# Side-chain swaps in a minibinder against a DUF952 protein

The target was a DUF952 domain-containing protein from Alphaproteobacteria, possibly one domain of a longer chain: MIENTPEFVYRLASAEEWRQAQETGALPRRDIDVKDGYFHLSTREQALKTARLHFAGATDLVALEIPLAAIADKVKFELAPKRGEAFPHYHGDLLSSHVRKAIRLEPNGAAFSFGGDQ

The starting design was a 79-residue minibinder: QEILSASEIATALFAKFSGGDASIIKLISEFATLYFQLYVKNRKKAEEIVKKVKKLLKKGKPTEKQVKKLLKEIKKLMA

Modelled complex:
């Protein structure tokens, strides 16, 4: 194994979405995921900004940590020009078994930080 | 020496191009995806690409042609 560890990516979800996924075995698609045909994921740093921009005020937000190696065969990194960054897009079904752990995102004013494990 | 994630490479390359021309966006996205695939398959070869990307960025503004040349190299290393 090369010294650098495998990268993780994150799916932002409500605690309710994650609870339901653990029962059904699959993460639900949001309207944008259905429209685009893939799950929108984030790197660790991207997840905090995405939470601030799109989930402001949420009190039950979790970051679902997914080893990138578990889904790599269907991941594309695509540039979002307004953000100036490439984001991981997953073109398969996202399963609860892909998730290593759920990490609570703790609100801090308008921002978020990674909290303890869920 | 230092390895970069696919997202970091895309961000660094895009920052060097004026405007969000659709062809540049597609090129950088393809580069990031194929670099990621190379990284998963053979990290040492991905490190070679990172060295070339860093040299390119250090010289000034990369051209679309230079990025396409590196993309072609990634495709060869994946073969």
């Amino acid at each position: 194994m090369i010294e650098n560890t495998p990268e993780f990516v994150y799916r932002l979800a409500s605690a309710e979405e994650w609870r339901q996924a653990q029962e059904t075995g699959a993460l639900p698609r949001r309207d944008i995921d259905v429209k685009d045909g893939y799950f929108h994921l984030s790197t660790r740093e991207q997840a905090l900004k995405t939470a601030r921009l799109h989930f402001a005020g949420a009190t039950d937000l979790v970051a679902l940590e997914i080893p990138l190696a578990a889904i790599a065969d269907k991941v594309k990194f695509e540039l979002a020009p307004k953000r100036g960054e490439a984001f991981p897009h997953y073109h398969g079904d996202l399963l609860s078994s892909h998730v290593r752990k759920a990490i609570r995102l703790e609100p801090n004013g308008a921002a978020f930080s990674f909290g303890g494990d869920q | 020496q230092e390895i970069l994630s696919a997202s970091e490479i895309a961000t660094a390359l895009f920052a060097k191009f004026s405007g969000g021309d659709a062809s540049i966006i597609k090129l950088i996205s393809e580069f990031a995806t194929l670099y990621f695939q190379l990284y998963v398959k053979n990290r040492k070869k991905a490190e070679e690409i990172v060295k070339k990307v860093k040299k390119l960025l250090k010289k000034g503004k990369p051209t679309e042609k230079q990025v396409k040349k590196l993309l072609k190299e990634i495709k060869k290393l994946m073969a």

The site centred on a target strand running from Val75 to Leu79, flanked by Leu68, Ala69 and Ala72 at one end and by Pro81 and Gly84 to Ala86 at the other. The binder covered it mainly with its first two helices. In helix 2, Ser29 and Thr33 formed hydrogen bonds to the backbone of target Leu79 and Phe77, respectively. All structures and binding outcomes here were predicted from models of the complex, and none was measured.

## 1. S7A, T11K and V40L

In helix 1, Ser7 was hydrogen-bonded to the backbone of target Ala86, and Thr11 grazed target Gly84, Glu85 and Ala86. Val40, in helix 2, brushed target Ala72. With the three swaps, predicted affinity increased, and this variant became the best design so far.

Ala7 gave up the hydrogen bond and kept only light contacts, while Leu40 lay loosely against target Leu68 and Ala72. Lys11 packed against target Glu85, where opposite charges may have helped, although this step could not separate the three contributions.

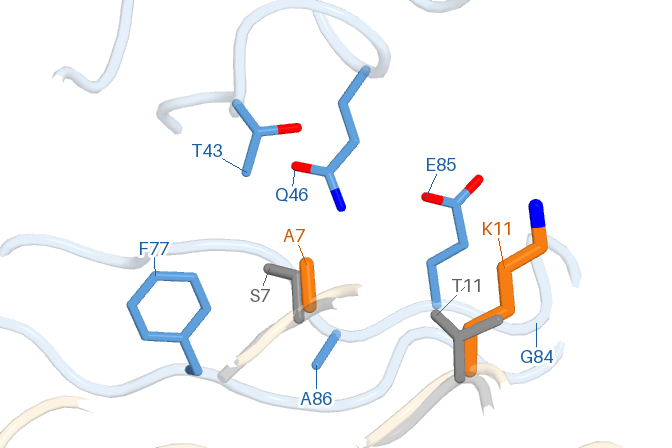
S7A and T11K near target Phe77, Glu85 and Ala86, with old side chains in gray, new ones in orange and target residues in blue. Dashes in these pictures mark polar contacts in a single prediction; only those that persist from model to model count as bonds in the text.

## 2. A7M, F14V and F36S

Ala7 lightly touched target Thr43, Gln46, Phe77 and Ala86. Phe14, in helix 1, covered target Leu79, Pro81 and Gly84, and Phe36, in helix 2, covered Leu68, Ala72, Val75 and Phe77. Computed binding went down sharply.

Met7 packed more closely than alanine, and Leu40 settled against target Leu68, but Val14 retained only Leu79 and Ser36 only Phe77. Removing two large hydrophobic side chains probably outweighed those gains.

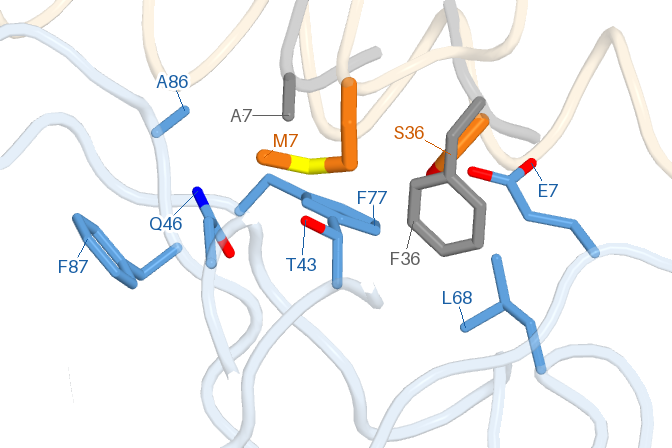
A7M and F36S with target Thr43, Leu68, Phe77 and Ala86.

## 3. K11Q

Lys11 rested against target Glu85. Replacing it with glutamine was predicted to be deleterious. Gln11 merely skimmed target Gly84 and Glu85, suggesting that lysine's reach, positive charge or both suited this acidic spot.

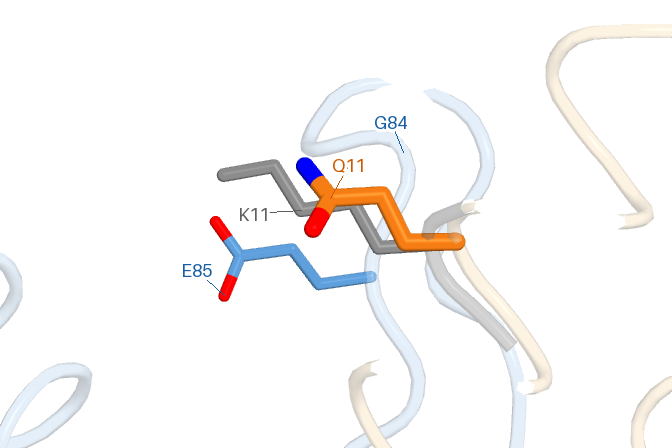
K11Q beside target Gly84 and Glu85.

## 4. S5W, A32L and R43K

Ser5, in the opening loop, grazed target Glu7. Ala32, in helix 2, lay close to target Phe77 and Ala86, and Arg43, in helix 3, packed against target Asn4. Predicted affinity decreased greatly, and the variant could not be placed reliably on the target. Leucine may have crowded the space at position 32, but there were no dependable contacts to confirm this.

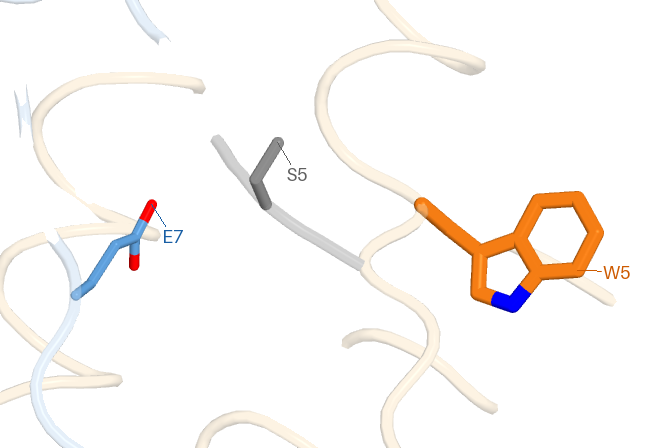
S5W near target Glu7, overlaid on the earlier design's pose.

## 5. S29T, A32L and Q37E

All three swaps lay in helix 2. Ser29 touched target Glu78 and bonded to the Leu79 backbone, Ala32 brushed target Phe77 and Ala86, and Gln37 brushed Val75. The combination was predicted to be strongly deleterious, and its binding position was uncertain. A32L was shared with step 4, though threonine's extra methyl group could also have disturbed the fit against the strand.

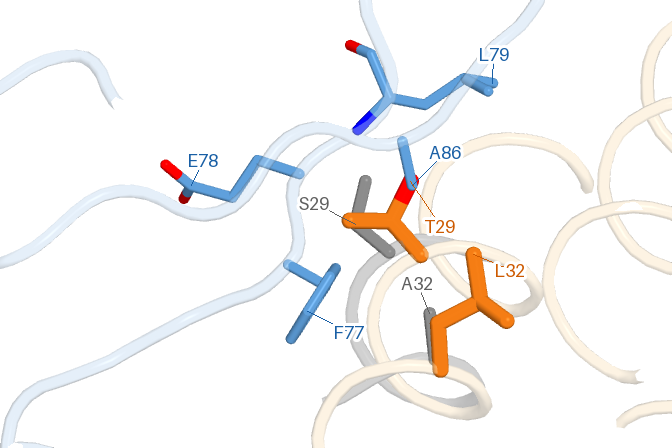
S29T and A32L near target Phe77, Glu78, Leu79 and Ala86, overlaid on the earlier design's pose.

## 6. L40F, K41F and R43Q

Leu40 lightly touched target Leu68 and Ala72, Lys41 had no stable partner, and Arg43 met target Asn4. Computed binding went down steeply.

Phe40 packed against target Ala69, while neither Phe41 nor Gln43 held a lasting contact. Added aromatic bulk or the loss of two positive charges might have mattered, but the contacts did not establish a cause.

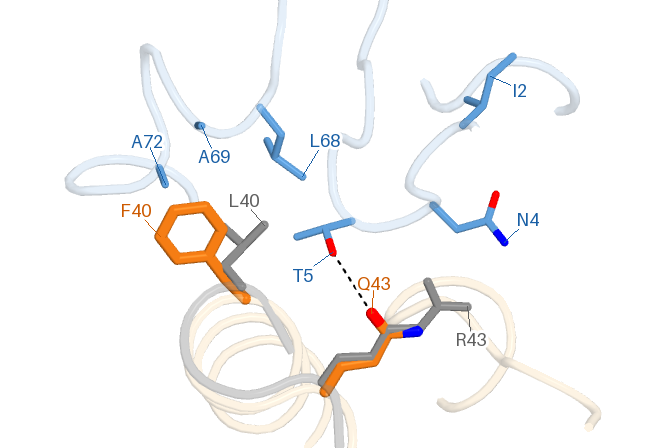
L40F and R43Q with target Asn4, Leu68, Ala69 and Ala72.

## 7. F36M

Phe36 occupied the hydrophobic patch formed by target Leu68, Ala72, Val75 and Phe77. With methionine there, predicted affinity increased, and the variant was carried forward as the best design so far.

Met36 kept all of these partners except Ala72, and the binder's Leu40 now packed against target Leu68. A flexible, unbranched side chain may have fitted the patch better than a rigid ring while letting its neighbour approach.

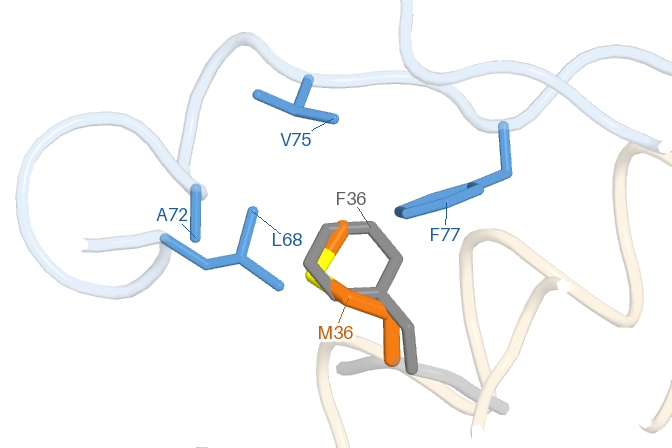
F36M against target Leu68, Ala72, Val75 and Phe77.

## 8. M36L

Met36 spanned target Leu68, Val75 and Phe77. Computed binding went down when leucine took its place.

Leu36 no longer packed against Val75, and Leu40 lost target Leu68, although Ala7 gained packing on Phe77. Hydrophobicity alone seemed insufficient, since the shorter, branched side chain covered less of the patch.

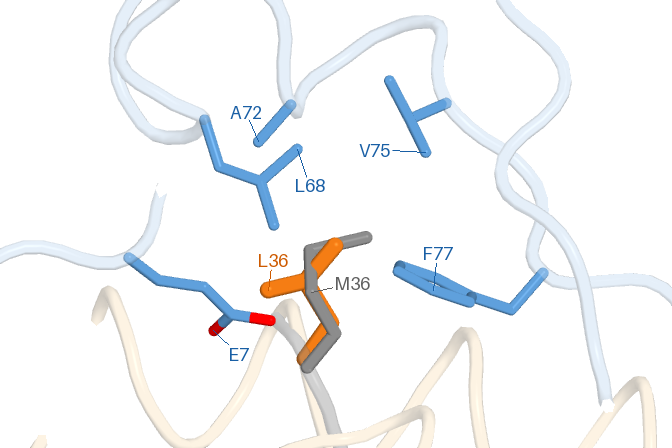
M36L with target Leu68, Val75 and Phe77.

## 9. L4I, S29T and R43H

Leu4, in the opening loop, grazed target Asn4, and Ser29 held target Glu78 and the Leu79 backbone. Arg43 by now had no consistent partner. Predicted affinity decreased markedly, and no trustworthy binding arrangement emerged. Because the other two residues made so little contact, suspicion fell on S29T, also present in step 5, although it was not tested alone.

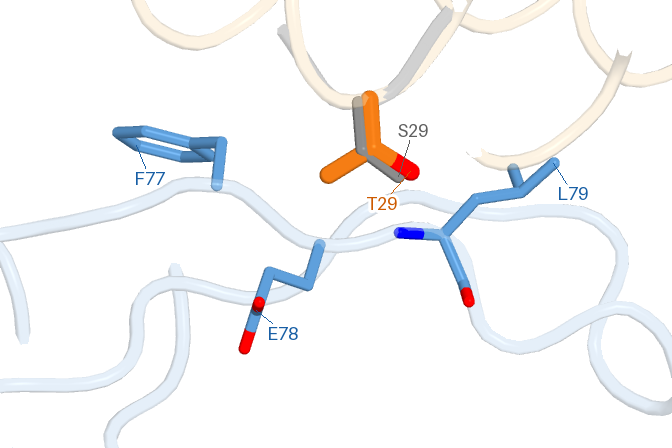
S29T near target Phe77, Glu78 and Leu79, overlaid on the earlier design's pose.

## 10. A10L, Y39H and L40V

Ala10, in helix 1, brushed target Ala86. In helix 2, Tyr39 brushed target Thr5, and Leu40 packed against Leu68 and Ala69. Together the swaps were predicted to be highly deleterious.

The binder shifted. Leu10 found no stable partner, His39 met target Glu7, and Val40 kept leucine's contacts. Phe14 gained target Ala86, and Gln37 bonded to the Ala72 backbone, but helix 1 lost packing on target Phe77, Pro81 and Glu85. The bulkier Leu10 may have displaced that helix.

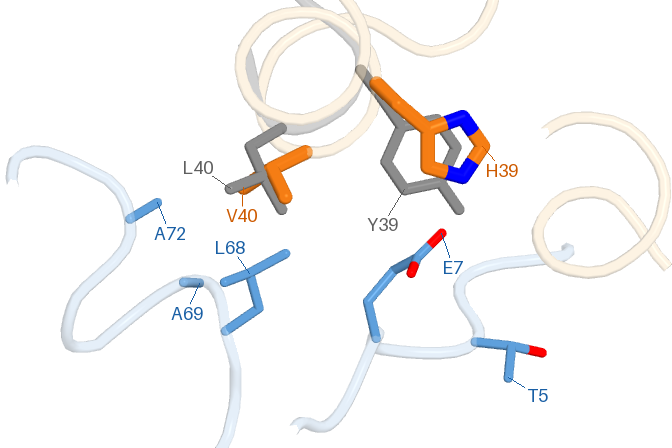
L40V and Y39H with target Thr5, Glu7, Leu68 and Ala69.

## 11. L4N

The binder's Leu4 made only glancing contact with target Asn4. The swap was predicted to be neutral and was not kept. The new asparagine had no lasting partner, consistent with this loop position contributing little.

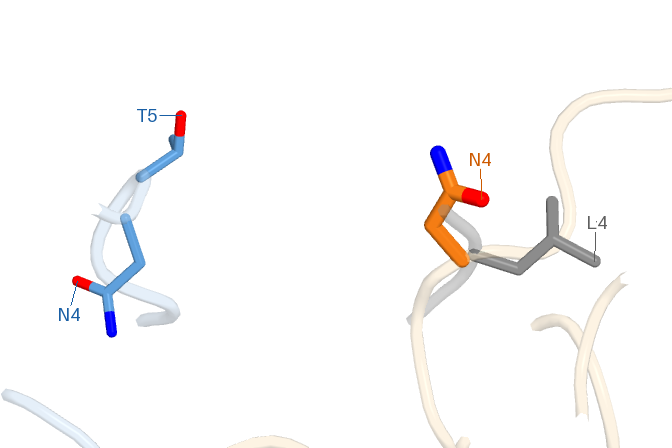
L4N near target Asn4 and Thr5.

## 12. S5L

Ser5 skimmed target Asn4 and Pro6. With leucine there, computed binding stayed about level, and the best design so far was retained.

Leu5 packed against target Glu7, Ala7 gained Phe77, and Arg43 formed a hydrogen bond to target Asn4. Why these additions brought no predicted benefit was unclear.

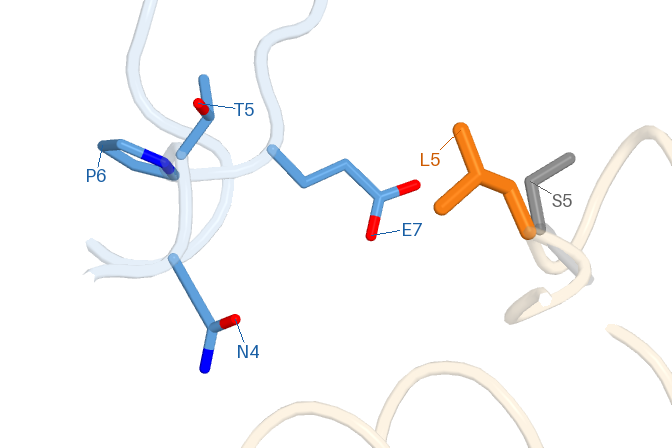
S5L with target Asn4, Thr5, Pro6 and Glu7.

## 13. Q1K, K11Q and I25W

Gln1 had no regular target contact, Lys11 met target Glu85, and Ile25, in helix 2, covered target Leu79 and Pro81. Predicted affinity decreased.

Lys1 remained unengaged, and Trp25 kept isoleucine's partners. Gln11 again loosened the contact with Glu85, which, given step 3, could have explained the result by itself.

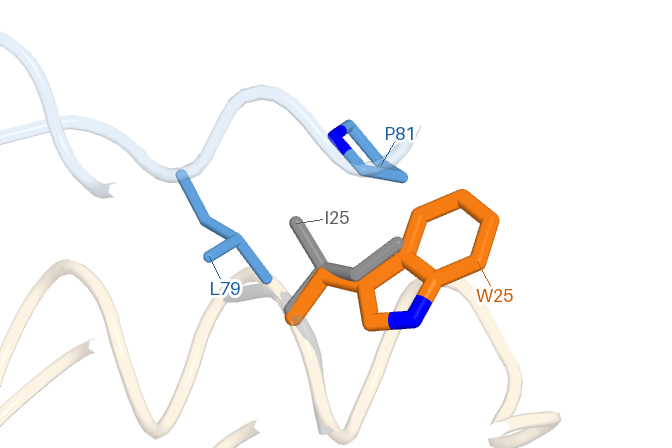
I25W against target Leu79 and Pro81.

## 14. S29G, A32P and L40I

Ser29 engaged target Glu78 and Leu79, Ala32 grazed Phe77, and Leu40 rested on Leu68 and Ala69. Computed binding went down a long way, and the model gave no dependable placement. Glycine removed a hydrogen-bonding hydroxyl, and both glycine and proline tend to destabilise helices, so helix 2 may have been disrupted.

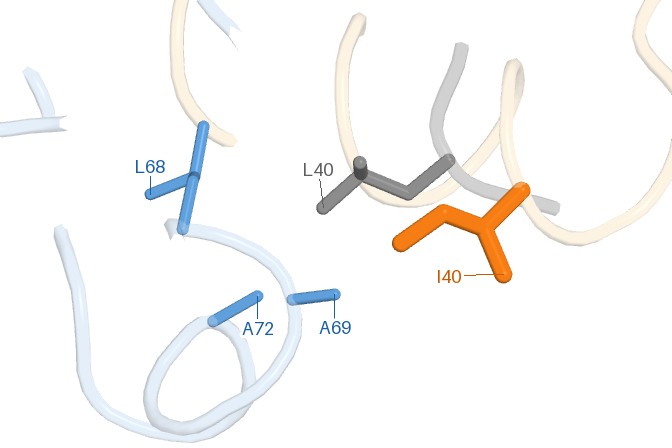
L40I near target Leu68, Ala69 and Ala72, overlaid on the earlier design's pose.

## 15. A6L

Ala6, in helix 1, packed against target Phe77. Enlarging it to leucine was predicted to be deleterious. Leu6 touched the same ring without gaining another partner. The contacts left the result unexplained, though the space may have suited a methyl group better.

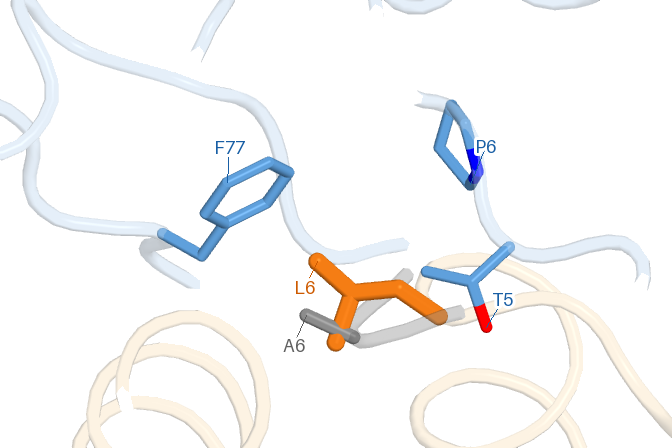
A6L with target Thr5, Pro6 and Phe77.

## 16. I3H, I25L and L40N

Ile3, in the opening loop, brushed target Asn4. Ile25 covered target Leu79 and Pro81, and Leu40 covered Leu68 and Ala69. Predicted affinity was essentially unchanged, and the swaps were not adopted.

His3 had no stable contact, and Leu25 preserved both partners. Asn40 kept only Ala69, while Met36 gained target Ala72. Position 40 thus appeared to tolerate a polar residue, at least in this combination.

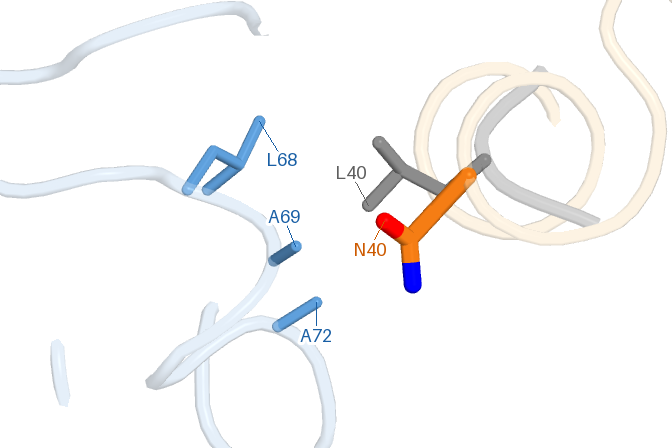
L40N with target Leu68, Ala69 and Ala72.

## 17. M36N

Met36 lay across target Leu68, Val75 and Phe77. With asparagine, predicted affinity decreased sharply.

Asn36 retained only Phe77, the binder shifted, and Leu40 lost target Leu68. A short polar side chain probably left the hydrophobic patch poorly covered, as serine may have done in step 2.

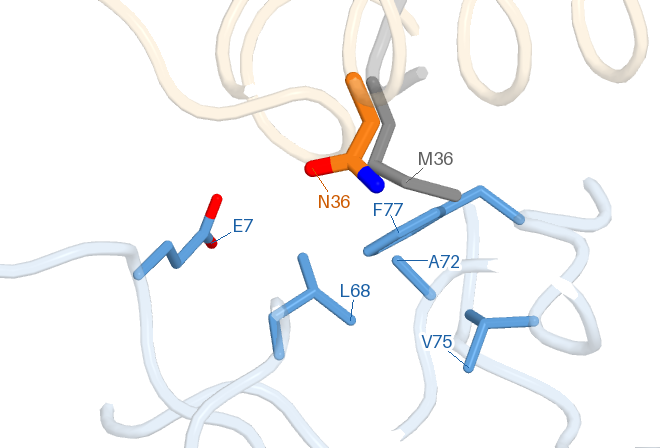
M36N with target Leu68, Val75 and Phe77.

## 18. F14M

Phe14 packed against target Leu79, Pro81 and Gly84. Methionine in its place was predicted to be deleterious. Met14 kept Leu79 and Gly84 but missed Pro81, as Val14 had. Aromatic rings often stack well on proline, which may explain the preference for phenylalanine here.

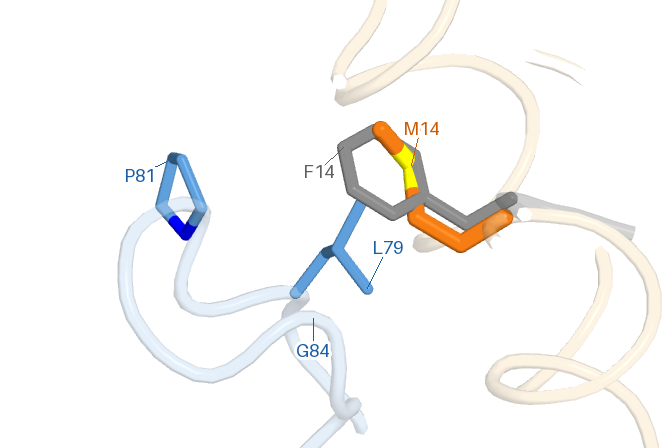
F14M against target Leu79, Pro81 and Gly84.

## 19. A10F

Ala10 just reached target Ala86. Computed binding went down substantially with phenylalanine.

Phe10 packed against target Leu79, Glu85 and Ala86, but Lys11 lost Glu85, and both Phe14 and Ile25 lost Pro81. The ring apparently acted as a wedge, making its own contacts at its neighbours' expense.

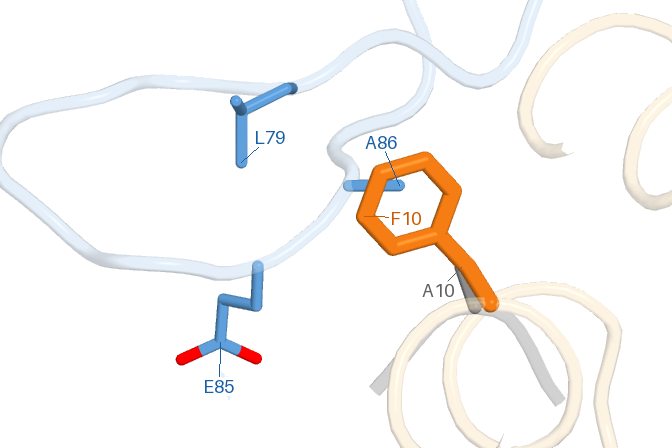
A10F with target Leu79, Glu85 and Ala86.

## The resulting design

The best design overall came from step 7 and carried S7A, T11K, V40L and F36M. Its predicted affinity was far higher than that of the starting design, and its interface was modelled with confidence.

Its sequence was: QEILSAAEIAKALFAKFSGGDASIIKLISEFATLYMQLYLKNRKKAEEIVKKVKKLLKKGKPTEKQVKKLLKEIKKLMA

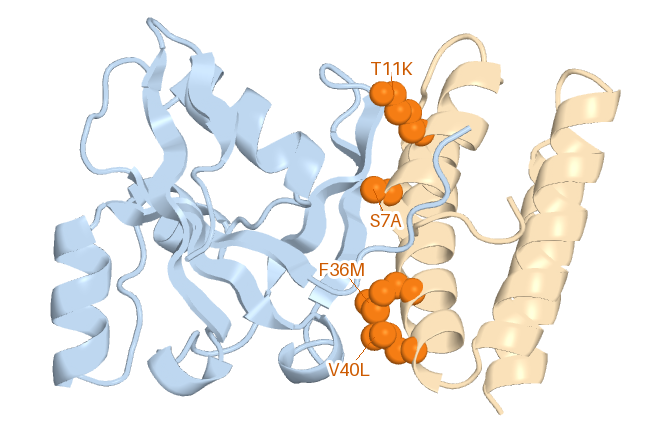
The final complex, with the target in pale blue, the binder in pale orange and side chains that differ from the start as orange spheres.

## What the target asked of a binder

The predictions favored two hydrophobic clusters joined by hydrogen bonds along the target strand. Over target Leu68, Val75 and Phe77, binder position 36 did best with long, flexible methionine, ahead of phenylalanine, leucine and especially asparagine. Leu40 added packing on target Leu68 and Ala69 but seemed less critical. Over target Leu79 and Pro81, the predictions favored an aromatic ring at position 14, supported by a hydrophobic residue at 25. Next to this cluster, lysine at 11 suited target Glu85 better than glutamine did.

Between the clusters, binder Ser29 and Thr33 bonded to the target backbone, though Thr33 was never varied. Every variant altering Ser29 or Ala32 lacked a reliable placement, so both appeared worth keeping, even though neither was changed alone. Alanine was favored at positions 6 and 10, whereas single swaps in the opening loop made little difference. Overall, the predictions argued against adding bulk where the helices lay close to the target, placing helix breakers in helix 2, or putting short polar residues at position 36.